Client: The target is a STAS/SEC14 domain-containing protein from Cystobacterineae: MAGQPLYTSDHIDIRHEADEGWLYVDWKGYQSVEMVKAGCEEMLRQLTRLGLAKVLNDNTHVTGIWVGAAAWLASSWFPRMRNAGMRHFAWIQSPARLSYVSATTTVQQMDPEMAVLFDDAEAARAWLRAQP

The starting binder is a nanobody, numbered sequentially along its chain: QWQLVESGGGLVQAGGSLRLSCTASGFTNGIYDIGWYRQTAGNEREWVAFIFRGGSTVYADSVKGRFTISRDNAKNTVYLQMNSLKPEDTAVYYCAAFLFEGGVLRAYWGQGTPVTVSS

Folding the sequences together gives this model.
Amino acid sequence: MAGQPLYTSDHIDIRHEADEGWLYVDWKGYQSVEMVKAGCEEMLRQLTRLGLAKVLNDNTHVTGIWVGAAAWLASSWFPRMRNAGMRHFAWIQSPARLSYVSATTTVQQMDPEMAVLFDDAEAARAWLRAQP
Amino acid sequence: QWQLVESGGGLVQAGGSLRLSCTASGFTNGIYDIGWYRQTAGNEREWVAFIFRGGSTVYADSVKGRFTISRDNAKNTVYLQMNSLKPEDTAVYYCAAFLFEGGVLRAYWGQGTPVTVSS
């Protein structure tokens, strides 16, 4: 089984990839600021419930610019994920998509060790596997 | 050793114009994305405009229609043309280069150039 579905919706799917020991998050299509916040709260709920330390966050298919969420992510959500036990966050980007601007804006507002951004899914997975 | 140097900042009356430059040196691959950010005292850096390596551009809503980002590859320079300036545009303006090295995003920042828009 590639992963256990935990949450499925029109804009975000969350799976537990138990063989890898991480939360896999697949964001789908257009994301408003409110959709970003709602999906992130669900990620926090699932991470907390399962006690996981690793997240593989996939923005490959995200469209639009959700930069209005950047400050909230950096100052509120990421610290709450850390407090819940998250230690490693791998973030897959598509540089051909405008959402990449929103991700770069978020990470420049926080501790550089909070998230590592990748342009390749296999590189992100390899890096995440190598973490303690 | 990547270096980005901003220039063109200064004092200008509301309604006026300034052109900022960001000149890059030490870029060996010649392929990078450039963003302009701005920062007021006590606040986080706010995204302003972005130019992708392929030439497409995107702007924050607060500057759309007033600011234009462009690139001159022969000079390794990115420009931010700022028209119809408002007092709320007062900030230190930074350019940043973004590229993936070994599959991981790296960001390189300039030192900043101050812009003051007087009312």
């Amino acid at each position: 089984m590639a992963g256990q579905p935990l949450y499925t919706s029109d804009h975000i799917d969350i799976r537990h990839e138990a063989d890898e020991g991480w939360l896999y998050v697949d964001w789908k299509g257009y994301q408003s600021v409110e959709m970003v916040k709602a999906g992130c709260e669900e990620m926090l709920r699932q991470l907390t419930r399962l006690g996981l330390a690793k997240v593989l966050n996939d923005n490959t298919h995200v469209t639009g610019i959700w930069v209005g969420a950047a400050a909230w992510l950096a100052s509120s959500w990421f610290p709450r994920m850390r407090n819940a036990g998250m230690r490693h966050f791998a973030w897959i980007q598509s540089p051909a998509r405008l959402s990449y601007v929103s991700a770069t804006t978020t990470v420049q507002q926080m501790d550089p060790e909070m998230a590592v951004l990748f342009d390749d899914a296999e590189a992100a997975r390899a890096w995440l596997r190598a973490q303690p | 050793q990547w270096q980005l140097v901003e220039s063109g900042g200064g004092l200008v009356q509301a309604g006026g114009s300034l052109r900022l430059s960001c000149t890059a040196s030490g870029f060996t691959n010649g392929i990078y994305d450039i963003g302009w950010y701005r920062q007021t005292a006590g606040n986080e850096r706010e995204w302003v405009a972005f130019i992708f390596r392929g030439g497409s551009t995107v702007y924050a809503d607060s500057v759309k229609g007033r600011f234009t980002i462009s690139r001159d590859n022969a000079k390794n320079t990115v420009y931010l043309q700022m028209n119809s300036l408002k007092p709320e545009d007062t900030a230190v303006y930074y350019c940043a280069a973004f590229l993936f090295e070994g599959g991981v995003l790296r960001a390189y920042w300039g030192q900043g150039t101050p812009v003051t828009v007087s009312s």

Consultant: The structures are generated by modelling and the effects on binding are predicted from them, so neither is measured.

Client: Does F98I weaken or strengthen this binder's grip on the target?

Consultant: Neither; the predicted grip is essentially unchanged. Phe98, in the binder's CDR3 loop, rests against the target's helical Thr104, whereas isoleucine meets target Tyr100. Binder Tyr37 also trades its contact with target Gln108 for a hydrogen bond to Thr105. These exchanges may roughly cancel. The starting design remains the reference, the best so far and the basis of each new variant.

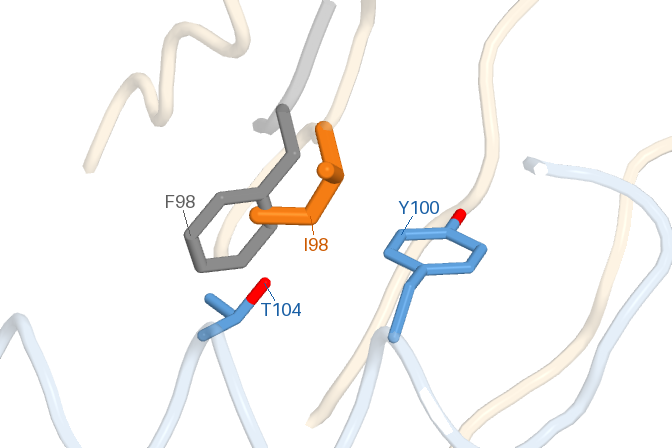
F98I is shown near target Tyr100 and Thr104, with the old side chain grey, the new one orange and target residues blue. These views use one predicted model apiece and draw its polar contacts as dashes; the discussion ignores those that don't recur across predictions.

Client: What outcome would you anticipate from F100M?

Consultant: A steep decline in predicted binding. The binder's Phe100, also in CDR3, lies against target Pro95, Tyr100, Phe118 and Asp119. With methionine, the binder cannot be placed reliably. A flexible chain may be a poor replacement for a flat ring among those aromatic neighbours.

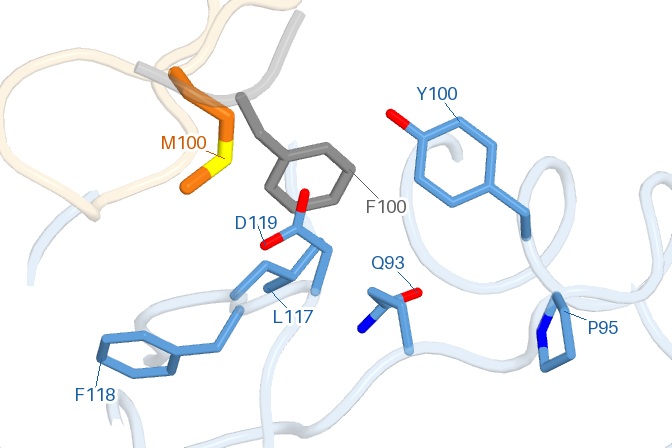
F100M is shown with target residues including Pro95, Tyr100, Phe118 and Asp119.

Client: True or false: compared with the reference, V104Y changes binding very little.

Consultant: False; predicted binding deteriorates. Val104 in CDR3 touches Val116 and Phe118 on a target strand. Tyrosine's rigid ring may fit there less easily than compact valine, though the variant's pose is too uncertain to show that.

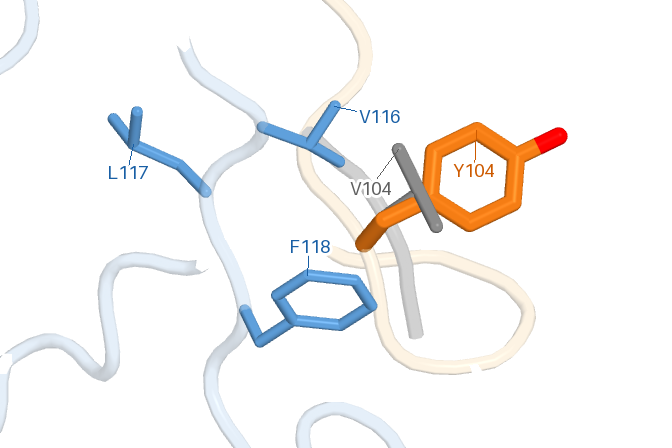
V104Y is shown beside target Val116, Leu117 and Phe118.

Client: What's the likely effect of F100I?

Consultant: A loss in binding is expected. No dependable arrangement emerges to show what replaces the ring's contacts with target Tyr100, Phe118 and their neighbours. Isoleucine and methionine are both hydrophobic, which suggests that this site also demands a particular shape.

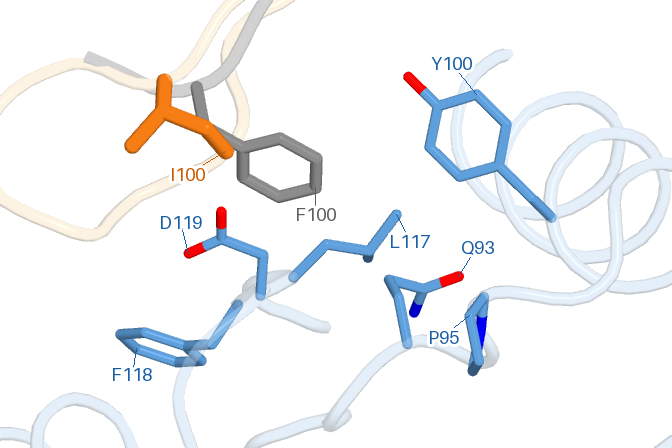
F100I is shown among target residues including Pro95, Tyr100 and Phe118.

Client: Is complex formation favoured or disfavoured by I34V?

Consultant: Favoured, according to the prediction. Neither isoleucine nor valine at this CDR1 position keeps a steady contact with the target, so contacts don't explain the gain. This side chain usually points into a nanobody's core, and trimming it might adjust how the loops sit. I34V is carried forward in the new reference.

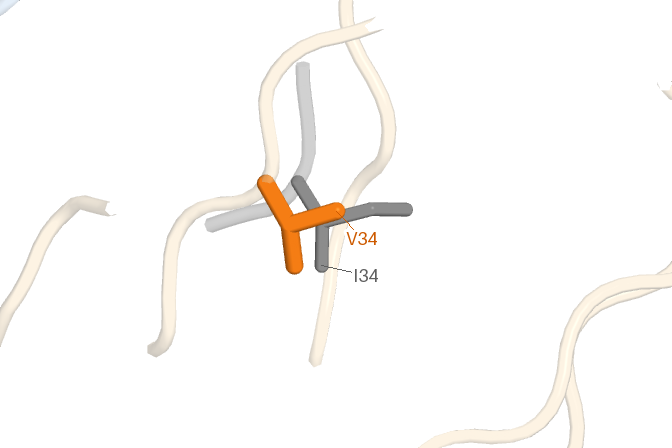
I34V is shown with no target residue near enough to draw.

Client: Tell me whether the F100A variant gains or loses affinity.

Consultant: It loses a great deal of predicted affinity. Where phenylalanine spans target Pro95, Tyr100, Phe118 and Asp119, alanine only grazes Asp119. Its methyl group presumably leaves most of that surface uncovered.

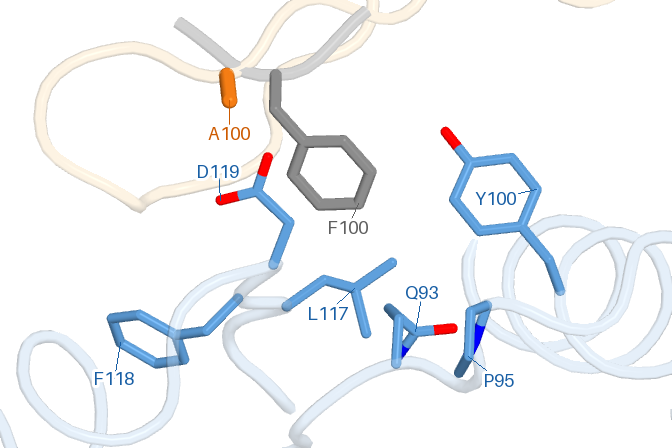
F100A is shown with target residues including Pro95, Tyr100, Phe118 and Asp119.

Client: Do L105Y and A107S together weaken or strengthen the grip?

Consultant: They weaken the modelled grip severely. In CDR3, Leu105 nestles against target Tyr100 and Leu117 and shares a backbone hydrogen bond with Leu117, while Ala107 has no lasting target contact. The variant has no trustworthy pose. Tyrosine may disturb that backbone pairing, but the two substitutions cannot be judged separately.

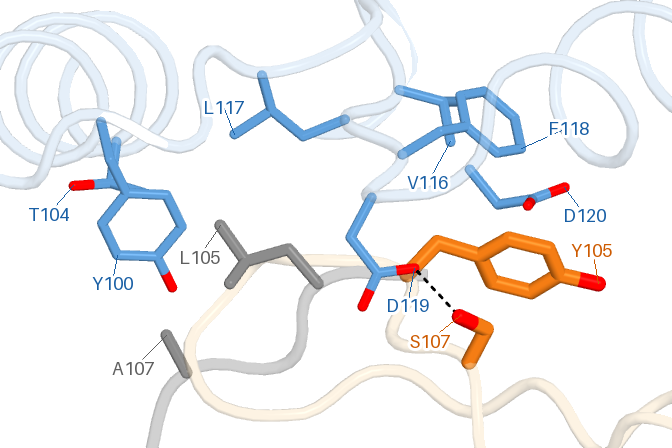
L105Y and A107S are shown with target Tyr100, Thr104 and the stretch from Val116 to Asp120.

Client: If you tried G103L, what would you anticipate?

Consultant: A large decline in computed binding. Gly103 in CDR3 makes a main-chain hydrogen bond with the backbone of target Asp119, and with leucine the binding geometry becomes uncertain. Glycine takes little room and allows backbone angles that other residues resist, and either property could matter at such close range.

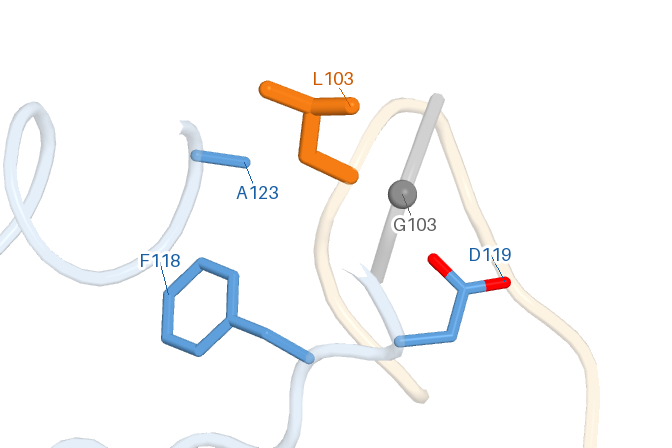
G103L is shown near target Phe118, Asp119 and Ala123.

Client: True or false: L105R makes little difference to binding.

Consultant: False; predicted binding deteriorates sharply. Leucine offers a nonpolar surface to target Tyr100 and Leu117. The arginine variant cannot be positioned with confidence, plausibly because burying a charge between those side chains is costly.

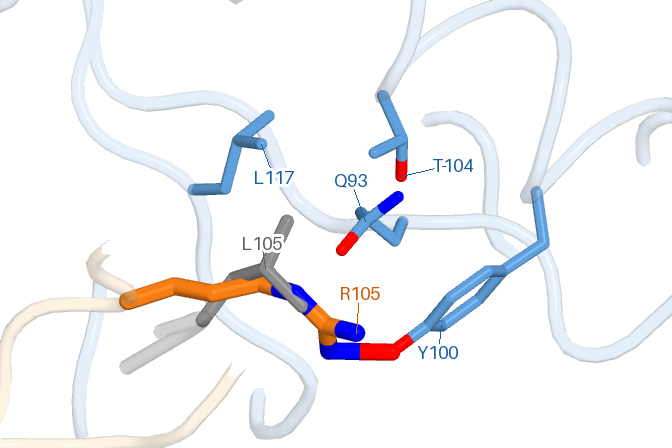
L105R is shown with target Gln93, Tyr100, Thr104 and Leu117.

Client: What's the likely effect of F100Y with L105F?

Consultant: A heavy loss in binding is predicted. Binder Phe100 and Leu105 both lean on target Tyr100 and reach the segment from Leu117 to Asp119. Adding a hydroxyl to one and enlarging the other could crowd this shared site, but the new contacts are unresolved and neither substitution can be blamed alone.

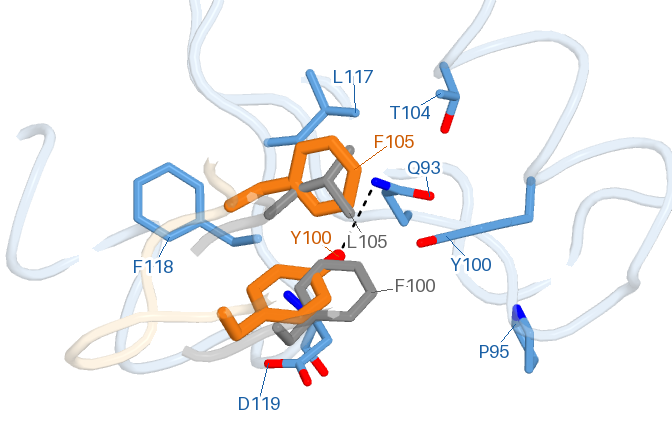
F100Y and L105F are shown with target residues including Tyr100, Leu117 and Phe118.

Client: Does D33W favour or disfavour complex formation?

Consultant: It strongly disfavours it in the modelling. Asp33 in CDR1 hydrogen-bonds to target Tyr100 in the starting design, though in the reference it only brushes Pro95 and Tyr100. Tryptophan yields no convincing pose. A light contact need not mean there is room for a bulky ring.

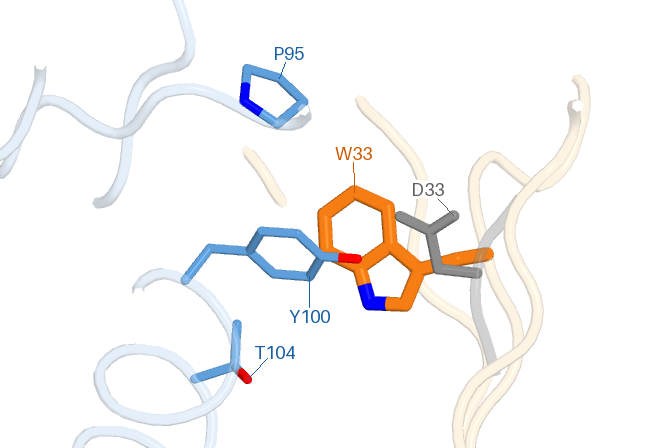
D33W is shown near target Pro95, Tyr100 and Thr104.

Client: Tell me whether F100I gains or loses affinity now that the binder carries Val34.

Consultant: It loses predicted affinity, this time by a wide margin. The reference's Phe100 still meets target Pro95, Tyr100, Phe118 and Asp119, and isoleucine again leaves the binder's placement in doubt. Val34 apparently does nothing to relax the preference for the ring.

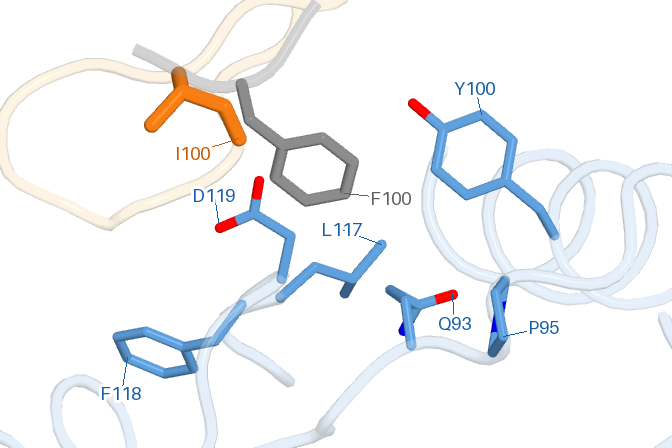
F100I is shown with target residues including Tyr100, Phe118 and Asp119.

Client: Could you advise whether V104R with L105F weakens or strengthens the grip?

Consultant: The pair weakens the predicted grip. Binder Arg104 touches target Val116 and Phe118, where valine in the reference reaches only Phe118. Binder Phe105 keeps leucine's contacts, including the backbone bond to target Leu117, and adds Thr104. Elsewhere, binder Phe52 loses target Leu98, and binder Phe100 exchanges target Pro95 for Gln93. The larger side chains may make their extra contacts at the expense of the surrounding fit, though their separate effects are unknown.

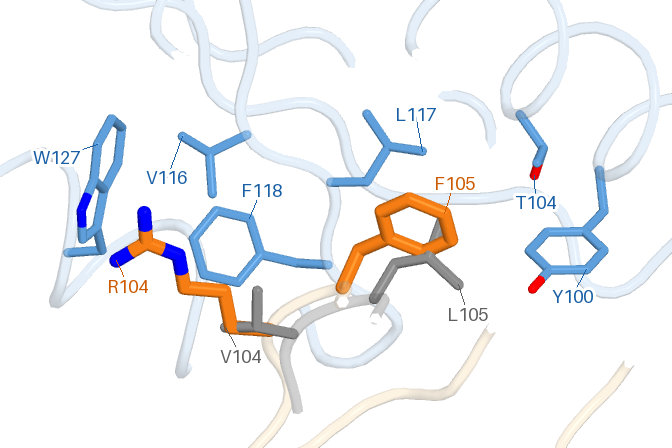
V104R and L105F are shown with target residues including Tyr100, Thr104, Val116, Leu117 and Phe118.

Client: What would you anticipate from F52V together with G103W?

Consultant: A major decline in modelled binding. Phe52 in CDR2 covers Arg97, Leu98, Tyr100 and Val101 on a target helix, while binder Gly103 pairs with the backbone of target Asp119. The variant has no well-defined pose. Shrinking the first residue, enlarging the second, or both could be responsible.

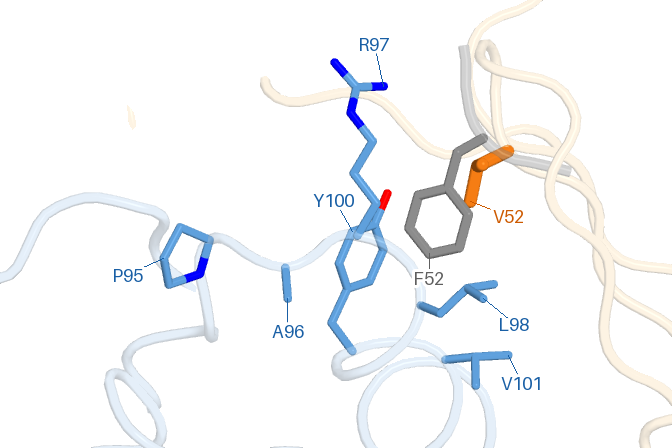
F52V is shown with target residues including Arg97, Leu98, Tyr100 and Val101.

Client: True or false: G103M changes binding very little.

Consultant: False; computed binding deteriorates greatly. The complex is too uncertain to tell whether the backbone bond to target Asp119 survives. Unbranched methionine fares poorly just as leucine does, which suggests a need for glycine's small size or backbone freedom.

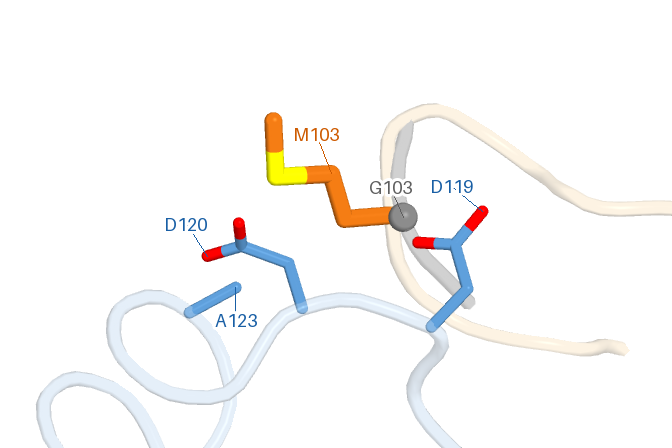
G103M is shown near target Asp119, Asp120 and Ala123.

Client: What's the likely effect of N29F with L99A?

Consultant: A large gain in binding is predicted. Neither position 29 in CDR1 nor position 99 in CDR3 touches the target consistently, before or after. The changes appear elsewhere: binder Arg45 gains a hydrogen bond to target Gln108, binder Ser56 gains one to target Arg97, and binder Glu44 shifts from target Gln109 to Ala71. Binder Phe52 and Phe100 let go of target Leu98 and Pro95, respectively.

The substitutions may reshape the loops and so reseat the binder, but neither can take the credit alone. Both join I34V in the new reference.

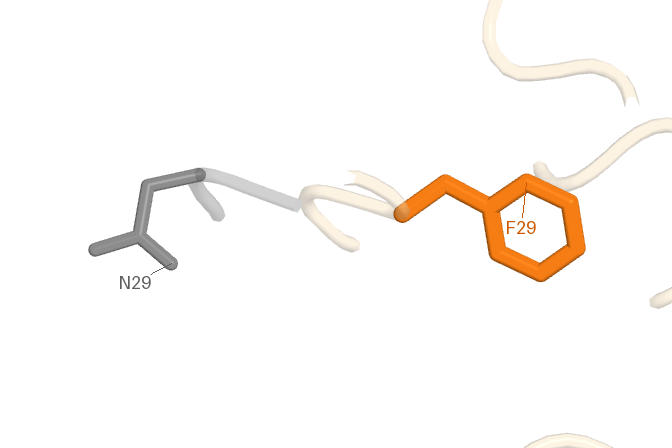
N29F is shown with the old binder laid onto the new pose and no target residue close enough to draw.

Client: Is complex formation favoured or disfavoured by G54D?

Consultant: It is predicted to be favoured. Gly54 in CDR2 has no stable target contact, whereas aspartate forms a salt bridge with target Arg97. The binder's framework Trp109 also picks up target Pro112. Placing a negative charge beside the positive arginine is the most direct explanation, and G54D is kept in the reference.

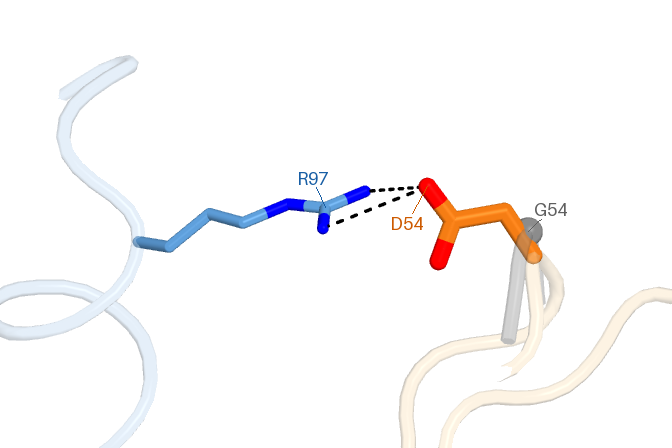
G54D is shown beside target Arg97.

Client: Tell me whether the F52L variant gains or loses affinity.

Consultant: Its expected affinity drops sharply. Binder Phe52 lies against target Arg97 and Tyr100, but leucine reaches only Arg97. The salt bridge from binder Asp54 disappears too, as do the contacts of binder Tyr37 with target Thr105 and binder Glu44 with target Ala71. The ring may help hold the whole binder in position against the helix. The reference stays as it is.

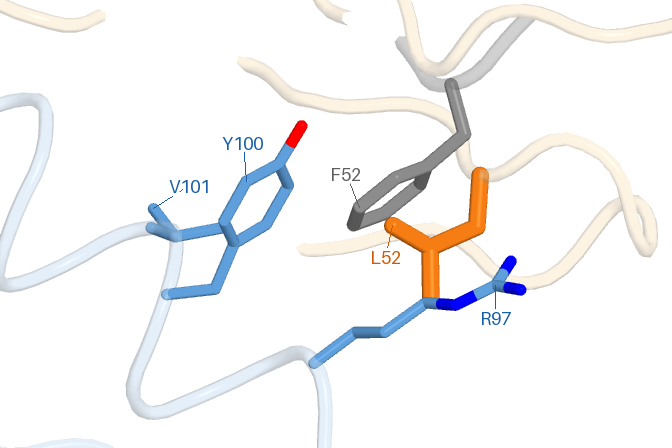
F52L is shown with target Arg97, Tyr100 and Val101.

Client: Which design ranks highest overall?

Consultant: The one carrying N29F, I34V, G54D and L99A, which has a confidently modelled interface and is predicted to bind far better than the start. Its sequence is: QWQLVESGGGLVQAGGSLRLSCTASGFTFGIYDVGWYRQTAGNEREWVAFIFRDGSTVYADSVKGRFTISRDNAKNTVYLQMNSLKPEDTAVYYCAAFAFEGGVLRAYWGQGTPVTVSS

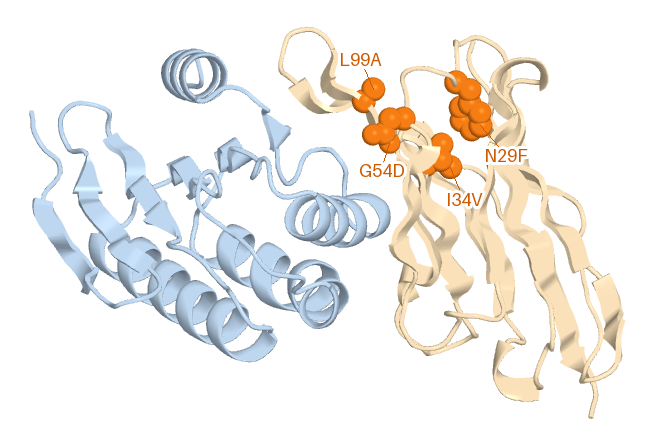
The whole final complex is shown with the target pale blue, the binder pale orange and the side chains that differ from the start as orange spheres.

Client: What does this target want from a binder?

Consultant: The predictions favour phenylalanine at binder positions 52 and 100, both against target Tyr100, which also takes a hydrogen bond from binder Asp33. In CDR3 they favour Gly103 and Leu105, whose backbones pair with target Asp119 and Leu117, with compact Val104 between them on target Phe118. In CDR2 they favour acidic Asp54, which joins Ser56 in engaging target Arg97.

The framework shares the interface, with Tyr37, Arg45 and Trp47 along the target helix from Val101 to Gln108, although no variant alters them. Binder position 98 accepts phenylalanine or isoleucine. Away from the contacts, the predictions prefer Val34 and the combination of Phe29 with Ala99.

In the binder, they argue against replacing the rings at 52 or 100 with aliphatic side chains, adding bulk at 33 or 103, and placing tyrosine at 104 or arginine at 105. Aromatic residues at 105 also rank lower, though they appear only alongside other substitutions.